Q: What chemical problem does this site on the DUF4136 domain-containing protein from Flavobacteriaceae pose?

A: It mixes a few hydrophobic side chains with many serines and asparagines along strands and loops. A binder must cover the former while supplying hydrogen bonds to any polar groups it buries. The structures here are computed rather than measured, as is every effect on binding.

Q: The target sequence is: MKKLNKTIALLILSIVLSNCTSTKLTEAWSSKDFNDTKSKKLLVVARSNDLDVRKAYENELVSELKEQGIDAVAAHVKFPNLREGKNRSQEEIEAILSMFNKNGIKSIILTALKDTKIESSSVKSPTDYGTASIKGKYGVSFTDYYNVHSIEYISRNLKPVYNDNLSENNFVLSSTTYILEAVVYDLTLERDKQLVGVYEIEASNPSSSKKVLNKFTTLISKQFKR

The starting minibinder is: MTYHVDLGDLAAFMDDAGFDVESIERSGNDFVARVRRGDRRYEFGLSELLAAAQEIDDDADADDERARIGAIFLRAFQRLLERLQ

Co-folded model of the target and the binder:
């Protein structure tokens, strides 16, 4: 009994120490409307100009959302001509929204690489966004988010601040943390209420892009669990 | 010679070599790696790994610096694991 309790305690402690994973959810916010949004047809958009990355994130997230009973569809499948890295006029954005509506799309989840922090540098978030409310950071409507968060804004590096403190000899180490986001808009709501979910994930020194993909999509799909 | 090592690349190299690198995160003035192999888990500072890596003979004729750095760190890691057992 007591020997078994010590073994169980050691296993529990090992599990607790193992919770320091390289990929973790750092922000999770959902509006009161999010539960109703889950029942609506959801377009999954990975905002990347790398088509392989876009397909991987969209397909995996759709697969996991469908396992949760969510009516999800990948943007690269449903709208193959919709590409990132293209500046769009207001008229083009409204045309895209009309196209979504005609195809029964009632909600959108947008995933993106928001930032990259390199440890050999001091990576500062833009200070104005560090104190802003979630609605201030992402905008209250899909149009606000899409216009403000260009691909160039979403992926940026800050100036490195070298910290050469691990060795005096022949090795310089660099540590990279990726900040990923998933943002959910309900297109059926009033424009000032369309933002219904925000989720941020940090991935520190990941060993592969596949591990980041799998952990990110699992963490996000769990937010849709009923 | 100065070697520049991305910790994500180090984690990838060790993962490809059959070691499950669970995390590499800053702890004070060091980084702590958490690595699993089979049922065993190891936790060590990168300062310890660097000390071991400095003892490894450098192959000055290697053409691929990334592969050379990976080999040095893999050998250093194997020696470090032997000490931790």

How do they meet?

A: The binder's first strand pairs with the target backbone at Asn170, Val172 and Ser174. Hydrophobic binder residues cover target Phe171 and Leu173, while binder Asp15 and Asp20 form salt bridges with target Lys211. Every edit is in the binder, and each mutant is compared with the baseline, the best design so far.

Q: What does Gln54Leu in helix 2 do?

A: Predicted binding is essentially unchanged, and the baseline stays. Both side chains rest against target Phe171, and binder His4 picks up target Tyr162. Extra hydrophobicity here seems to add little.

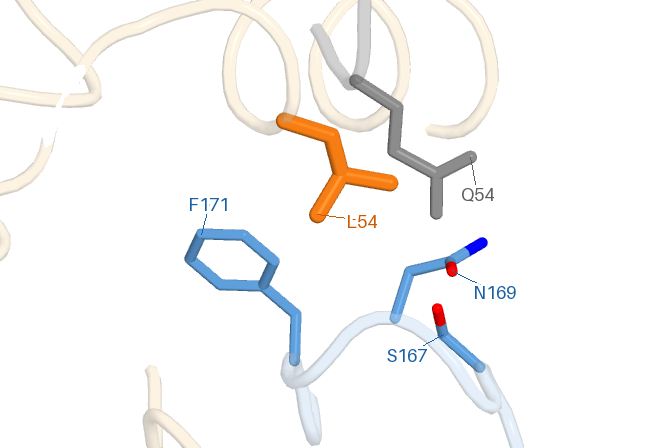
Gln54Leu near target Asn169 and Phe171, with the old side chain gray, the new one orange and target residues blue. Throughout, dashed lines are the polar contacts of just the one model drawn; the text follows the consensus of the predictions, so the two can differ.

Q: And Leu7Ile in helix 1 with Phe31Met in strand 3?

A: The calculation disfavors the pair, so it is dropped. Leu7 touches target Leu173, Ser175 and Asn205, and Phe31 touches Glu119 and Ser175. The mutant has no reliable placement. Both edits preserve hydrophobicity, so shape may be the problem, at either position.

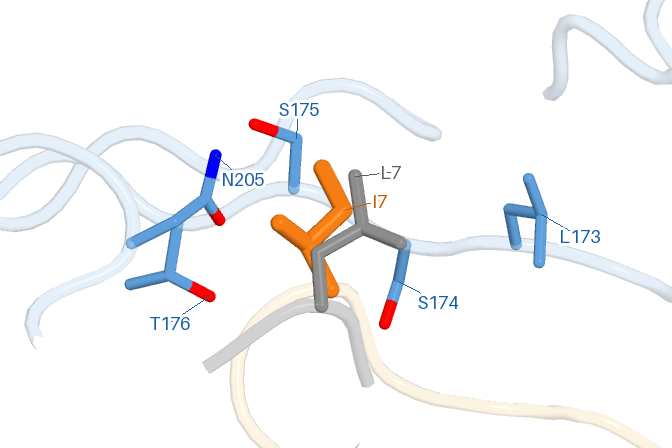
Leu7Ile, overlaid on the baseline pose, near target Leu173, Ser175 and Asn205.

Q: How about Leu50Lys in helix 2 with Ala71Leu in helix 3?

A: Predicted affinity rises sharply, and this becomes the baseline. Leu50 touches target Phe171 and Leu173, whereas Lys50 keeps only Phe171. The binder shifts, bringing its Leu46 and Leu49 onto that ring and taking Phe73 off. Lysine can lay its hydrocarbon stem on a ring while keeping its charge in water. Position 71 has no consistent target contact either way, but could affect helix packing, so the credit cannot be divided.

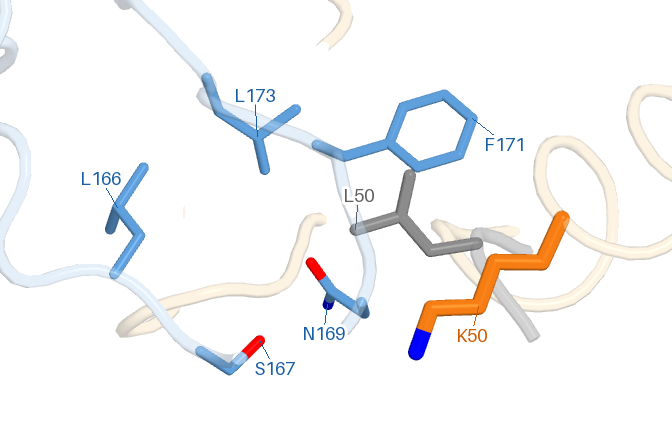
Leu50Lys near target Asn169, Phe171 and Leu173.

Q: What follows from Asp15Gly in helix 1 and Asp30Leu in strand 3?

A: Predicted binding is much weaker, and both are discarded. Asp15 lies against target Ser207 and pairs with Lys211, while Asp30 only grazes Leu173. No dependable pose emerges. Glycine removes the charge and may loosen the helix, though Leu30 could also contribute.

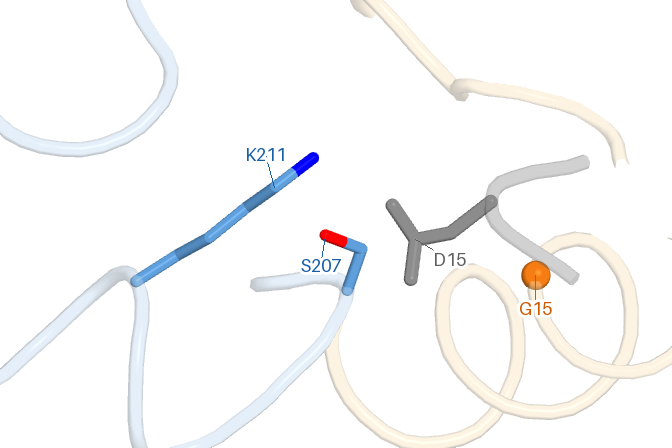
Asp15Gly, overlaid on the baseline pose, near target Ser207 and Lys211.

Q: What about Gly8Asn in helix 1?

A: It is computed to be unfavorable, so Gly8 stays. Glycine scarcely reaches target Asn205 and Pro206, whereas asparagine hydrogen-bonds to both. However, the binder moves, gaining a backbone bond from its Met1 to target Asn170 but pulling Leu49 off Phe171. The new bonds may not repay that displacement.

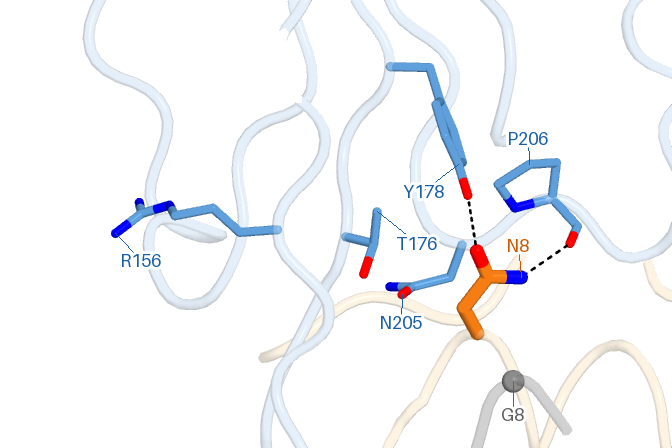
Gly8Asn near target Thr176, Asn205 and Pro206.

Q: And Leu7Phe with Ala11Glu, both in helix 1?

A: The calculation strongly disfavors them, and neither is kept. In the baseline, Leu7 touches target Asn205 and bonds through its backbone to Ser174, while Ala11 sits against Ser207. The mutant's placement is uncertain. Either larger side chain might crowd the target loop.

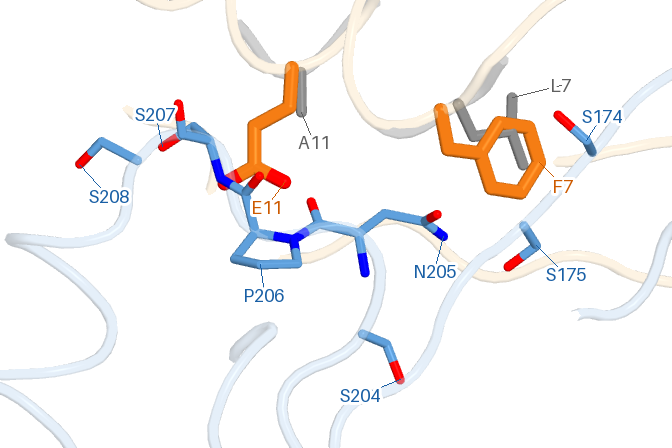
Leu7Phe and Ala11Glu, overlaid on the baseline pose, near target Ser174, Asn205 and Ser207.

Q: What does Leu7Val do alone?

A: Predicted affinity falls steeply, so Leu7 remains. The model cannot place this mutant with confidence. Valine is shorter and branches next to the backbone, which may compromise both the reach to target Asn205 and the bond to Ser174. This single edit suggests that leucine's shape matters.

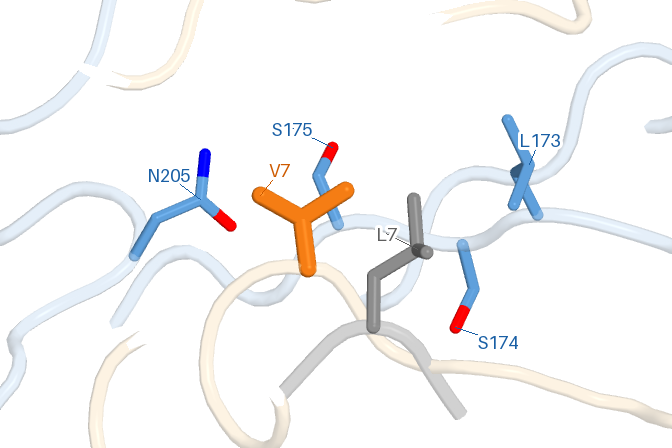
Leu7Val near target Ser174, Ser175 and Asn205.

Q: How does Met1Leu at the N-terminus fare with Asp15Pro?

A: The pair is computed to be very unfavorable and is dropped. Leu1 gains a backbone bond to target Asn170, which Met1 only brushes, but Pro15 loses Ser207 and the Lys211 salt bridge. As the pose changes, binder Phe77 and Leu81 replace Val5, Leu49 and Ala53 on target Phe171. Proline, uncharged and disruptive in helices, is the likelier cause, though it is not isolated.

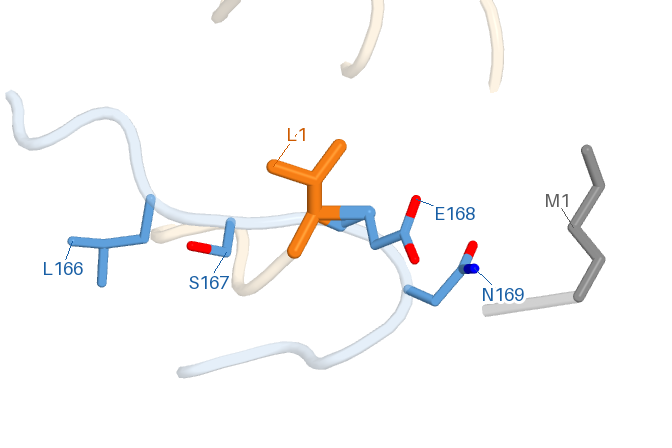
Met1Leu, with the old binder overlaid on the new pose, near target Ser167, Glu168 and Asn169.

Q: What about Leu49Gly in helix 2?

A: Predicted binding weakens greatly, and the baseline holds. Leu49 covers part of target Phe171, and without it no convincing pose forms. Glycine probably costs both hydrophobic burial and helix stability.

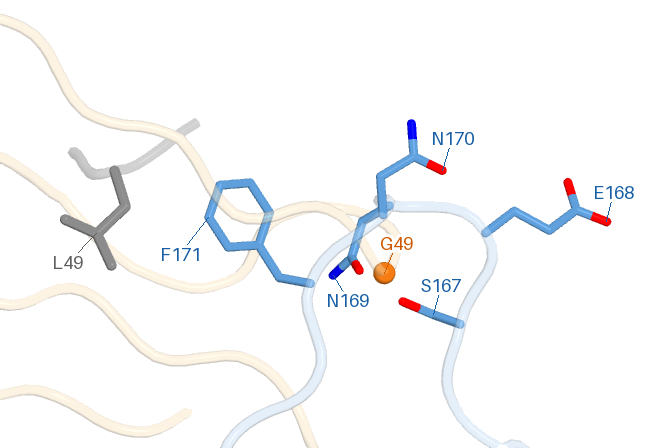
Leu49Gly, overlaid on the baseline pose, near target Asn170 and Phe171.

Q: And Arg26Leu in strand 2?

A: The calculation favors it, making it the new baseline. Arg26 hydrogen-bonds to the backbone of target Glu119 and Leu173 and lies against Leu173 and Ser175. Leucine gives up the bonds but keeps that packing and extends it to Glu119, Ser120 and Ser121. A compact nonpolar group may fit here without the cost of stripping water from a charge.

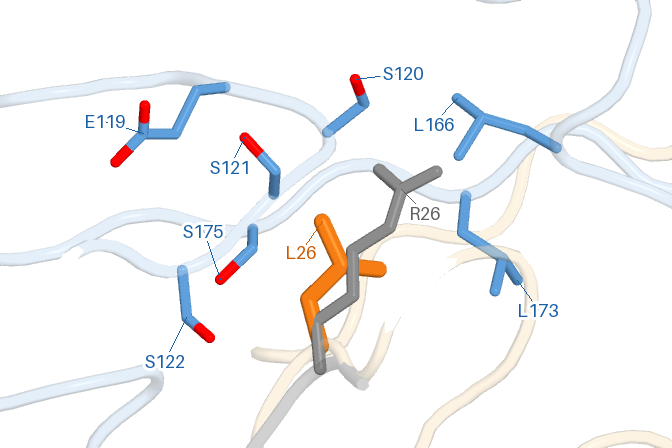
Arg26Leu near target Glu119, Ser121, Leu173 and Ser175.

Q: What comes of Asp6Glu in strand 1 with Asn29Asp in a loop?

A: Predicted affinity holds about level, so neither is adopted here. Asp6 hardly meets target Ser174, while the longer Glu6 hydrogen-bonds to it and Thr176. Position 29 stays marginal, skimming Leu173 before and also Ser121 and Asn169 after. The new bonds may merely replace bonds to water.

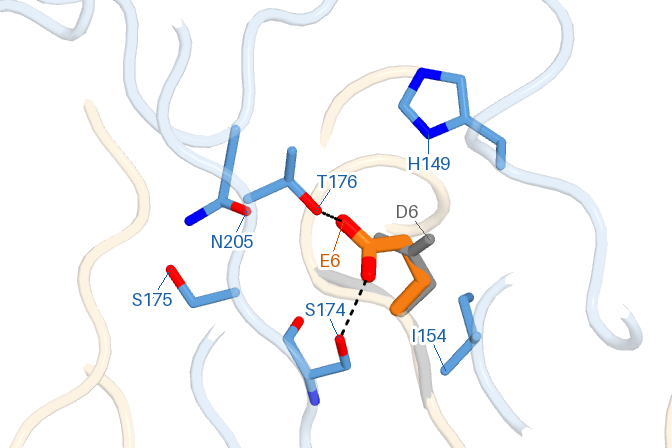
Asp6Glu, with the old binder overlaid on the new pose, near target Ser174 and Thr176.

Q: And His4Glu in strand 1 with Lys50Leu?

A: This mutant is heavily disfavored by the calculation and set aside. His4 lies against target Tyr162 and Val172, and Lys50 against Phe171, but the mutant has no trustworthy pose. Glutamate may suit those hydrophobic neighbors poorly, and Leu50 may undo the earlier repositioning. Their effects cannot be separated.

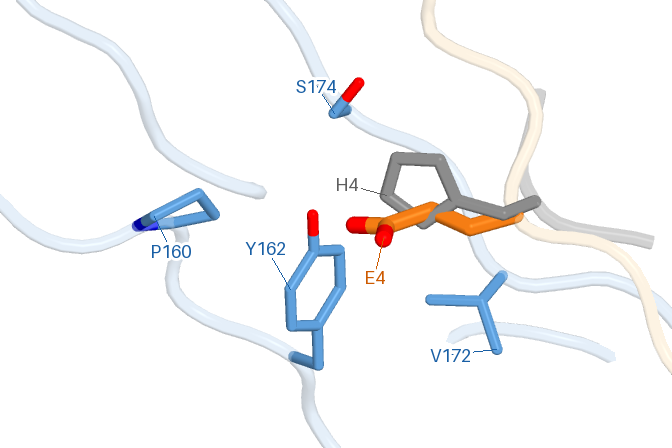
His4Glu, overlaid on the baseline pose, near target Tyr162 and Val172.

Q: What about Asn29Asp with Tyr42Val in strand 4?

A: Predicted binding is stronger, and both join the baseline. Asp29 only brushes target Leu173, as Asn29 does, along with Ser121. Neither residue at 42 has a lasting target contact. Binder Asp6 gains a hydrogen bond to target Ser174, but the edited residues' own contacts do not explain the result.

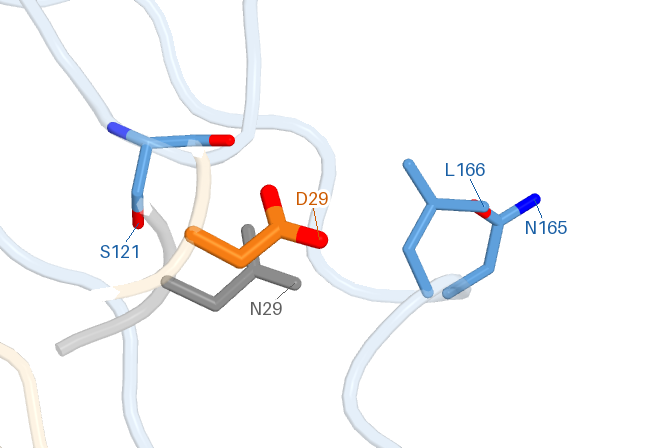
Asn29Asp near target Ser121, Asn165 and Leu166.

Q: How do Leu26Trp and Lys50Ala fare?

A: Predicted affinity drops a long way, so both are rejected. Trp26 adds target Ser120 and Ser121 to the Glu119, Leu173 and Ser175 that Leu26 touches in this baseline. Ala50 nearly loses Phe171. The wider contact may fail to offset the uncovered ring, or tryptophan may itself be too bulky.

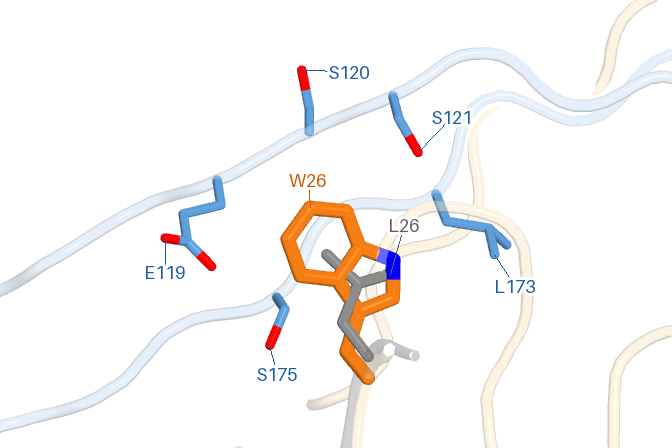
Leu26Trp, with the old binder overlaid on the new pose, near target Glu119, Leu173 and Ser175.

Q: And Gly8Ser with Leu26Pro?

A: They are computed to be highly unfavorable, leaving the baseline intact. Ser8 gains packing and a backbone bond with target Asn205. Pro26 keeps only Ser175, losing Glu119 and Leu173, and the bond from binder Asp6 to target Ser174 disappears. Proline may distort the strand, though serine could share the blame.

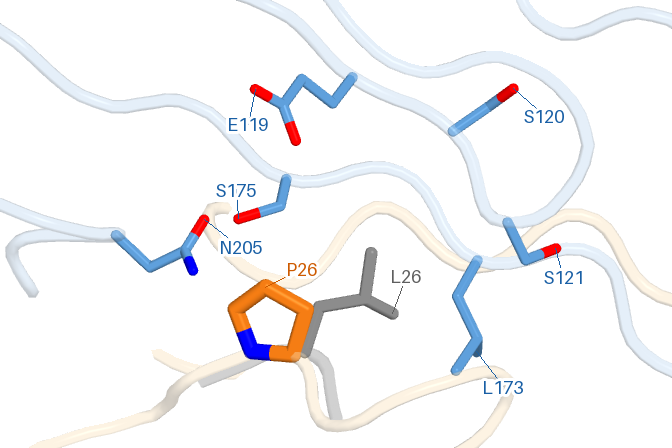
Leu26Pro near target Glu119, Leu173 and Ser175.

Q: What about Glu25Phe with Leu26Phe, both in strand 2?

A: Predicted binding is weaker, and neither is retained. Glu25 just reaches target Thr21 and Asn205, whereas Phe25 rests on Ser22 and Ser204. Phe26 adds Ser120, Ser121 and Ser174 to leucine's contacts. Binder Asp6 and Gly8 gain hydrogen bonds, but binder Glu22 loses its backbone pairing with target Ser22. Two rings on this largely polar surface may strain the strand.

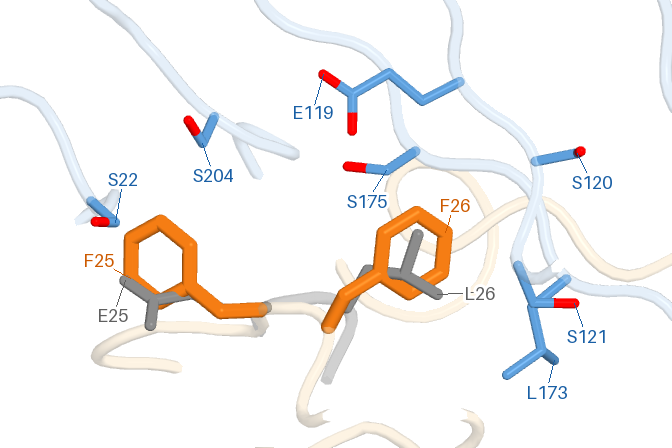
Glu25Phe and Leu26Phe, with the old binder overlaid on the new pose, near target Ser22, Glu119, Leu173 and Ser204.

Q: And Val5Tyr in strand 1?

A: Predicted affinity falls markedly, so Val5 stays. Tyrosine keeps valine's packing on target Phe171 and Leu173 and its backbone bonds to Val172 and Ser174. Binder Asp6 even gains target Thr176, and Leu26 gains Ser120. The contacts do not explain the loss, though crowding is possible.

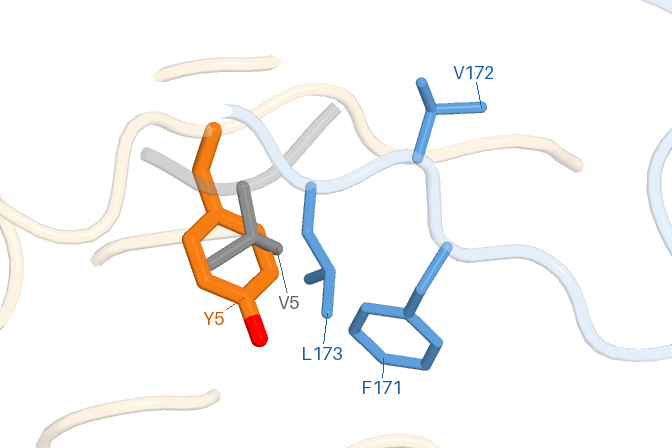
Val5Tyr near target Phe171, Val172 and Leu173.

Q: Which design comes out best?

A: The one carrying Arg26Leu, Asn29Asp, Tyr42Val, Leu50Lys and Ala71Leu. Its interface is confidently modelled, and its predicted binding is far stronger than the starting design's.

Its sequence is: MTYHVDLGDLAAFMDDAGFDVESIELSGDDFVARVRRGDRRVEFGLSELKAAAQEIDDDADADDERARIGLIFLRAFQRLLERLQ

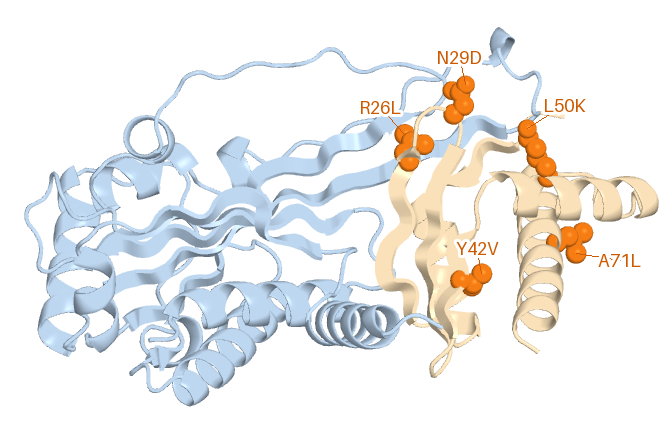
The final complex, with the target pale blue, the binder pale orange and side chains that differ from the start as orange spheres.

Q: What does this target want from a binder?

A: The predictions favor backbone pairing along target Asn170 to Ser174, with a compact Val5 and leucine at binder position 7. They favor surrounding target Phe171 with hydrocarbon, from binder Leu46, Leu49, Ala53, Ile72 and the stem of Lys50, and placing Leu26 against target Leu173 and Ser175. The best design also keeps His4 against target Tyr162, small residues at 8 and 11, and acidic Asp15 and Asp20 beside target Lys211, although several of these preferences rest on paired edits.

The predictions disfavor tyrosine at 5, valine at 7, asparagine at 8 and glycine at 49. Mutants with proline at 15 or 26, or an aromatic ring at 26, also fare poorly. Extra contacts alone are no guide, and those that disturb the packing around target Phe171 or the backbone pairing are best avoided.